Student: The target is an archaeal dihydrofolate reductase: MPLHLIWAEDEAGGIGRDGDLPWRQRTDLQRFKALTLGHPVVMGRRTWESLPFPLPGRENLVLTRDLSWSDEGLERTTLEEVKARSEAGETLFVIGGGEIYALTLDEAAVVHRTVVHITVEGADTHAPAMDTTWSLHSSETVPAQEGDQHDQTFEHWTRL

The starting minibinder is: PTKKEAKAFLKKLKEVLDKFKFPPTSKQMRELRALYKLYLAGKKTEEQVVAEVIAIMERPENQQ

Folding the sequences together gives this model.
């Protein structure tokens, strides 16, 4: 029931370029949905603003300190609330972006990492470093399927 | 639309998007977001939004 982080990165740890996702991986989106559906998802403002819609079937929570900002359908949260809900036994998924991953990694017990088999030229946002307290529990390399631009490796990381 | 109607419509929109080979590009996601906001404001019907979403997703960048 602990806090989970989920992200996709290129082979150099890049997760974004100019506010855009630098790949289209339908298989990874299907995995993302399968893992997160029915659970609260936690994100920063930039990630919220990149979504075409709130993610269906999931509580969409935005971690922001800017109380002067509002948006249609916005539900705010705080790091304190996220930690409290995780400690109470809820499974929550942090879905980005890079600043939010960095803020929450120390509280996380699970990381679901996708490595997309490309190195994106000019990536400006990167995944947080996973230190030696993290252990690779399992991985699976899946060749590009219909709707994928690249092969990908799905990884499940846990704390030692 | 009511909150309940909007939630139901989100599921319909996801089903429409799932029919396409590739997910939307970042540019397309911003266009879809604008359409959804017009729906929430009562300025477009569900049918209008679905038709426009399909048109966006049928652009050449989603065929390659």
């Amino acid at each position: 029931m602990p806090l989970h982080l989920i992200w996709a990165e290129d082979e150099a740890g890049g997760i974004g370029r100019d506010g855009d996702l630098p790949w289209r991986q339908r298989t990874d989106l299907q995995r993302f949905k399968a893992l997160t559906l029915g659970h609260p998802v936690v994100m920063g403002r930039r990630t919220w603003e990149s979504l075409p819609f709130p993610l269906p079937g999931r509580e969409n929570l935005v971690l922001t300190r800017d109380l002067s900002w509002s948006d249609e359908g916005l539900e705010r949260t705080t790091l304190e609330e996220v930690k409290a809900r995780s400690e109470a036994g809820e499974t929550l998924f942090v879905i980005g972006g890079g600043e939010i991953y960095a803020l929450t990694l120390d509280e996380a017990a699970v990381v679901h990492r996708t490595v997309v088999h490309i190195t994106v030229e000019g990536a400006d946002t990167h995944a947080p470093a996973m230190d030696t307290t993290w252990s690779l529990h399992s991985s699976e390399t899946v060749p590009a399927q219909e709707g994928d631009q690249h092969d990908q490796t799905f990884e499940h990381w846990t704390r030692l | 639309p009511t909150k309940k109607e909007a939630k139901a419509f989100l599921k319909k929109l996801k089903e429409v998007l799932d029919k396409f080979k590739f997910p939307p590009t970042s540019k397309q996601m911003r266009e879809l977001r604008a359409l959804y906001k017009l729906y929430l404001a009562g300025k477009k019907t569900e049918e209008q939004v679905v038709a426009e979403v399909i048109a966006i997703m049928e652009r050449p960048e989603n065929q390659q």

Tutor: All structures and outcomes here come from comparing computed predictions, not from measurements.

Student: Binder L32, in helix 2, rests against target P52 and F53. After L32G, how well is this binder expected to bind?

Tutor: Probably less well than before, so the starting design remains the template, our best so far. No reliable bound arrangement emerges. Glycine removes a nonpolar contact and may also loosen the helix.

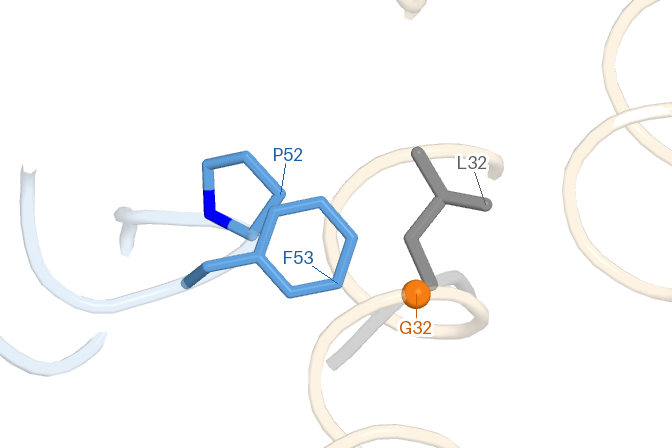
L32G beside target P52 and F53, with the old side chain gray, the new one orange and target residues blue. These views use one predicted model apiece and draw its polar contacts as dashes; the text counts only contacts that most of the models share.

Student: Binder L40, further along helix 2, touches target E72. Should I expect L40Y to boost binding?

Tutor: No, expect no real change, and the template keeps leucine. Tyrosine also touches E72, and binder R33 gains contact with target W48, but the ring apparently adds little.

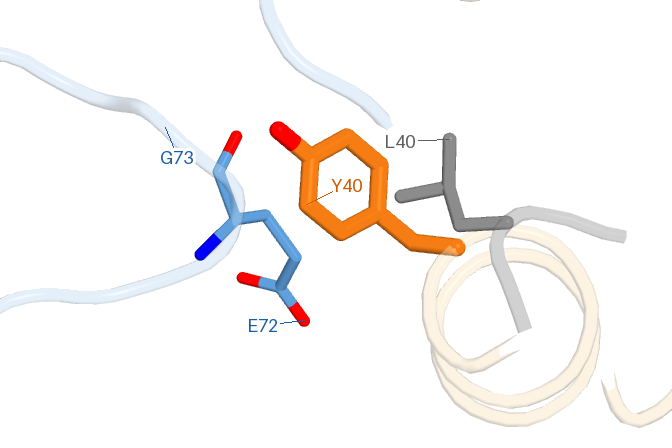
L40Y with target E72 and G73.

Student: Back at binder L32, against target P52 and F53, what does L32I do to binding?

Tutor: It strengthens predicted binding, and this design becomes the template. Isoleucine keeps both contacts, while binder R33 gains packing against target W48 and a hydrogen bond between its backbone and P52's. Branching closer to the backbone may fit these rings better.

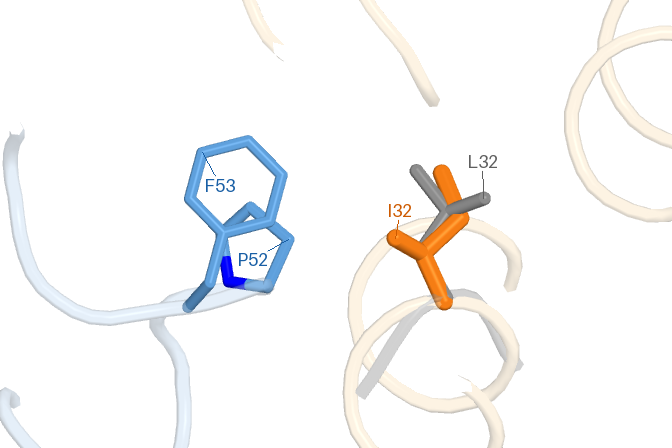
L32I with target P52 and F53.

Student: Binder M29, in helix 2, leans on target P52. Does M29F make this binder stickier?

Tutor: No, it is predicted to be far less sticky, so methionine stays. The binder has no convincing placement. A rigid ring probably cannot fit where a flexible chain can.

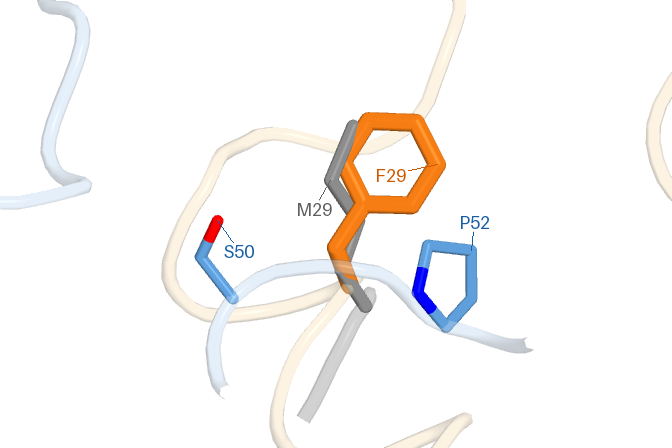
M29F with target S50 and P52.

Student: Binder A41, in helix 2, has no consistent target contact. True or false: the A41K design is predicted to bind less tightly than the template.

Tutor: False; predicted binding is roughly equal, and alanine stays. Lysine only grazes target E72, probably too loosely for their opposite charges to matter.

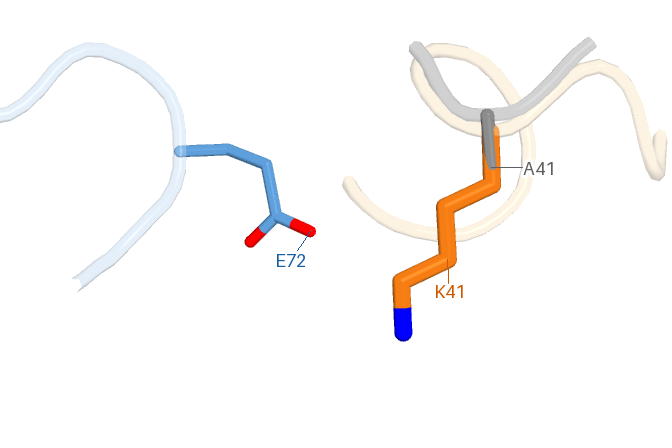
A41K with target E72.

Student: Binder R30, in helix 2, forms a salt bridge with target D20. After R30Y, does the binder bind more or less avidly?

Tutor: Far less avidly, the prediction suggests, so arginine stays. How this design would sit is uncertain. Tyrosine lacks the positive charge, and its ring may crowd the site.

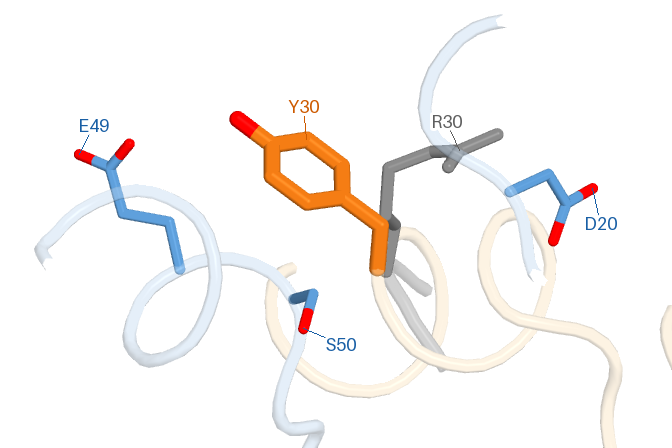
R30Y with target D20, E49 and S50.

Student: Binder R33, in helix 2, hydrogen-bonds to the target backbone at W48, L51 and P52, packs against W48, E49 and P52, and pairs with D71. After R33F, how well should this binder bind?

Tutor: Much less well, by prediction, and the template is unchanged. No dependable complex emerges. Phenylalanine can supply neither the salt bridge nor the side-chain hydrogen bonds, which likely explains the loss.

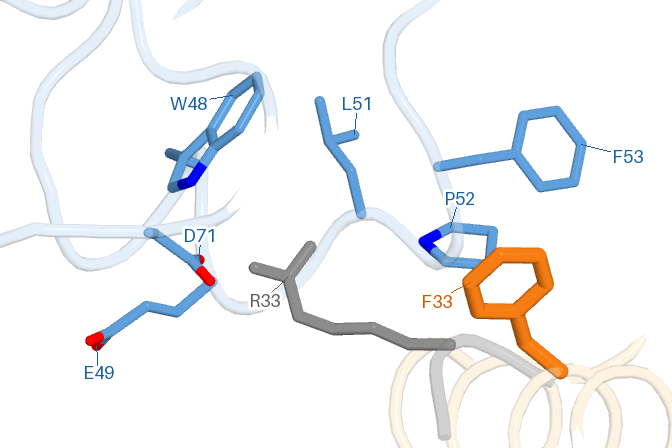
R33F with target W48, E49, L51, P52, F53 and D71.

Student: Binder loop residue N62 just brushes target R24. Should I expect N62F to boost binding?

Tutor: No, expect a decline, so asparagine stays. Phenylalanine still only brushes R24. Binder F22 gains contact with target D148, but binder E61 loses its hydrogen bond to R24, and binder R33 loses its packing with target W48 and backbone bond to P52. The ring may shift the binder's seating.

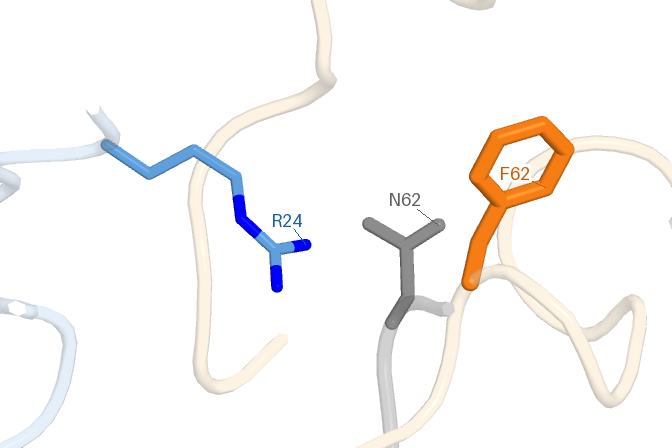
N62F with target R24.

Student: Binder Y36, in helix 2, lies against target F53 and P54. What does Y36M do to binding?

Tutor: It weakens modelled binding, so tyrosine stays. Methionine merely skims target P52 and F53, and binder L10 loses target P54 and P56. Binder D18 trades its backbone bond to target R26 for a salt bridge, and binder F22 reaches target D148 and Q149. Those gains apparently cannot replace a broad ring covering this nonpolar patch.

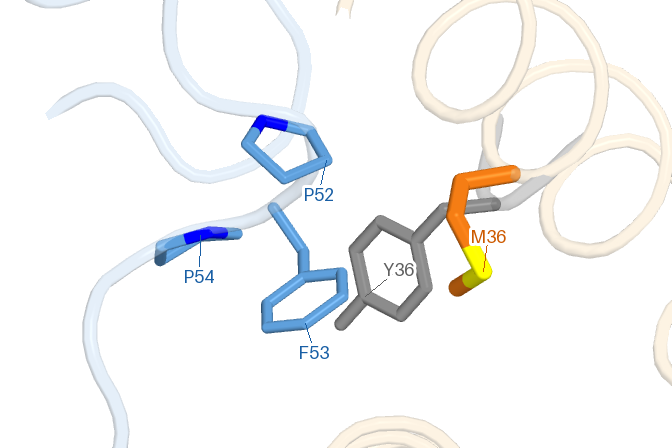
Y36M with target P52, F53 and P54.

Student: Binder loop residue E61 hydrogen-bonds through its backbone to target R24. Does E61D make this binder stickier?

Tutor: No, less sticky in the prediction, so glutamate stays. Aspartate makes no lasting target contact. As with N62F, binder F22 gains target D148, while binder R33 loses its W48 packing and P52 backbone bond on the target. Since E61 bonds through its backbone, the shortening probably acts indirectly, through the loop's position.

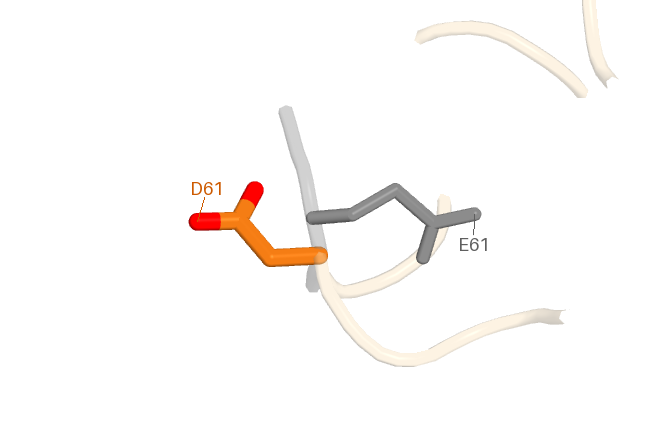
E61D, with no target residue close enough to be drawn.

Student: Binder D18, in helix 1, makes a backbone hydrogen bond to target R26. True or false: the D18K design is predicted to bind less tightly than the template.

Tutor: True, it is computed to bind far less tightly, and aspartate stays. There is no trustworthy bound arrangement. With target R26 and K33 nearby, a positive charge probably turns attraction into repulsion.

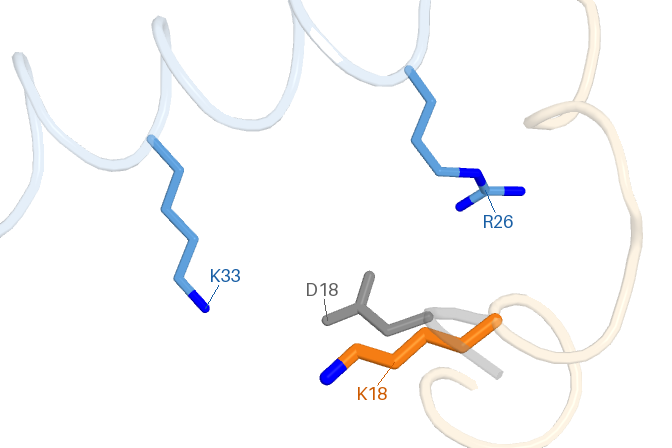
D18K with target R26 and K33.

Student: Binder K14, in helix 1, touches target P56 and lies near target K33. After K14D, does the binder bind more or less avidly?

Tutor: Far more avidly, according to the prediction, so K14D joins L32I in the template. Aspartate keeps P56, adds target F53 and forms a salt bridge with K33, as binder D18 now does too. Binder L10 loses P56, and binder P23 loses target R24. Replacing repulsion between two lysines with attraction likely outweighs those losses.

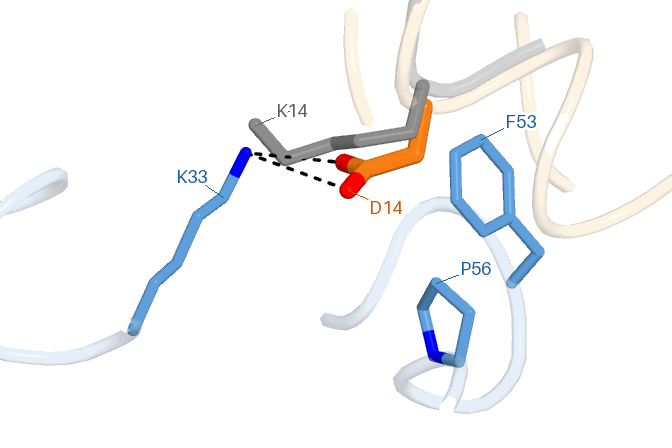
K14D with target K33, F53 and P56.

Student: Binder R30 still pairs with target D20. After R30K, how well is this binder expected to bind?

Tutor: Probably about as well as before, and the template keeps arginine. Lysine has no stable target contact, but binder S26 gains a hydrogen bond to D20, and binder P23 regains target R24. The salt bridge thus seems dispensable, suggesting that tyrosine's problem here goes beyond losing it.

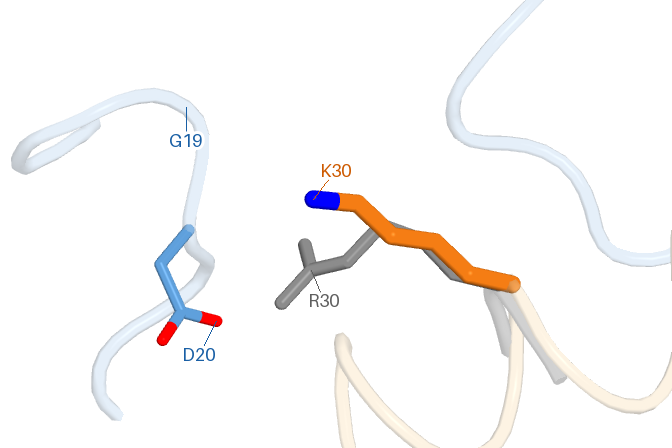
R30K with target G19 and D20.

Student: Binder L13, in helix 1, sits against target F53. Should I expect L13K to boost binding?

Tutor: No, expect a steep decline, so leucine stays. Lysine still touches F53, and binder P23 regains target R24, so the contacts do not explain it. Burying a charge in nonpolar surroundings may be the cost.

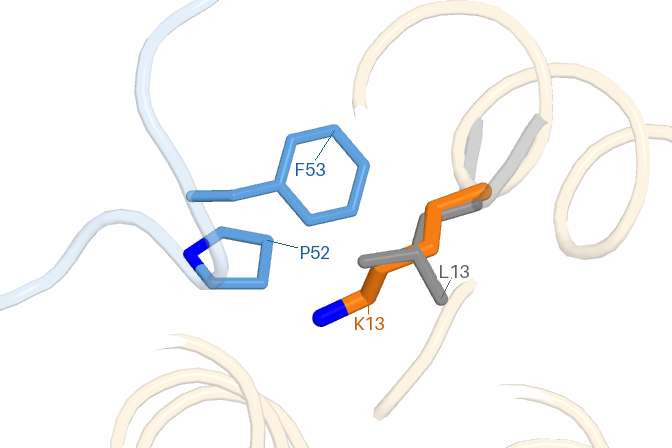
L13K with target P52 and F53.

Student: Binder S26, in helix 2, touches target D20 and hydrogen-bonds to the backbone of target L21. What does S26A do to binding?

Tutor: Nothing notable; predicted binding holds steady, and serine stays. Alanine keeps the D20 contact without the hydrogen bond, which therefore seems to contribute little.

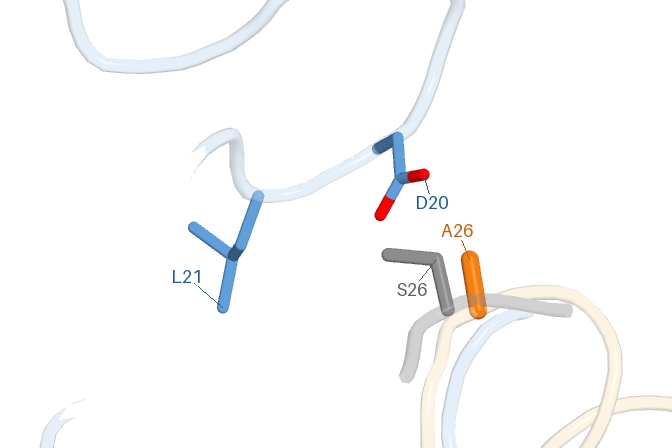
S26A with target D20 and L21.

Student: Binder L10, in helix 1, contacts target F53 and P54. Does L10A make this binder stickier?

Tutor: Yes, it is predicted to be stickier, and this design becomes the template. Alanine keeps only F53, binder K11 now meets target P56, and binder R33 loses its backbone bond to target P52. A smaller side chain may let helix 1 settle more comfortably.

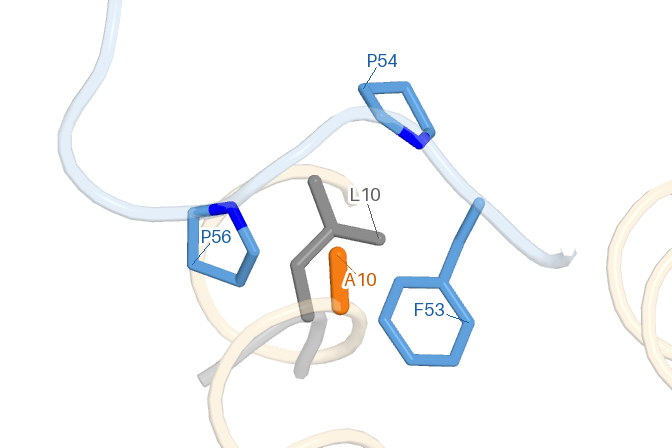
L10A with target F53, P54 and P56.

Student: Which design ranks best overall?

Tutor: The one carrying L10A, K14D and L32I, with a confidently modelled interface and far better predicted binding than the start: PTKKEAKAFAKKLDEVLDKFKFPPTSKQMREIRALYKLYLAGKKTEEQVVAEVIAIMERPENQQ

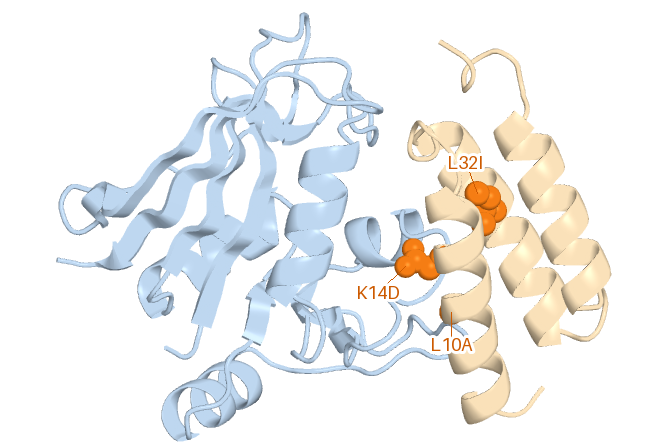
The whole final complex, target pale blue and binder pale orange, with the side chains changed by L10A, K14D and L32I as orange spheres.

Student: What does this target want from a binder?

Tutor: The predictions favor well-fitted, largely nonpolar cover for target P52, F53 and P54. On the binder, that means small alanine at 10, leucine at 13, flexible methionine at 29, branched isoleucine at 32 and aromatic tyrosine at 36. They also favor aspartates at binder 14 and 18, facing target K33, and arginine at binder 33, reaching the target's backbone and D71.

Binder positions 26, 40 and 41 tolerate the mutations tried, and 30 accepts either arginine or lysine. Loop residues E61 and N62 fare better than their replacements. The predictions argue against giving the binder lysine at 13, 14 or 18, aromatic rings at 29, 30 or 33, or glycine at 32.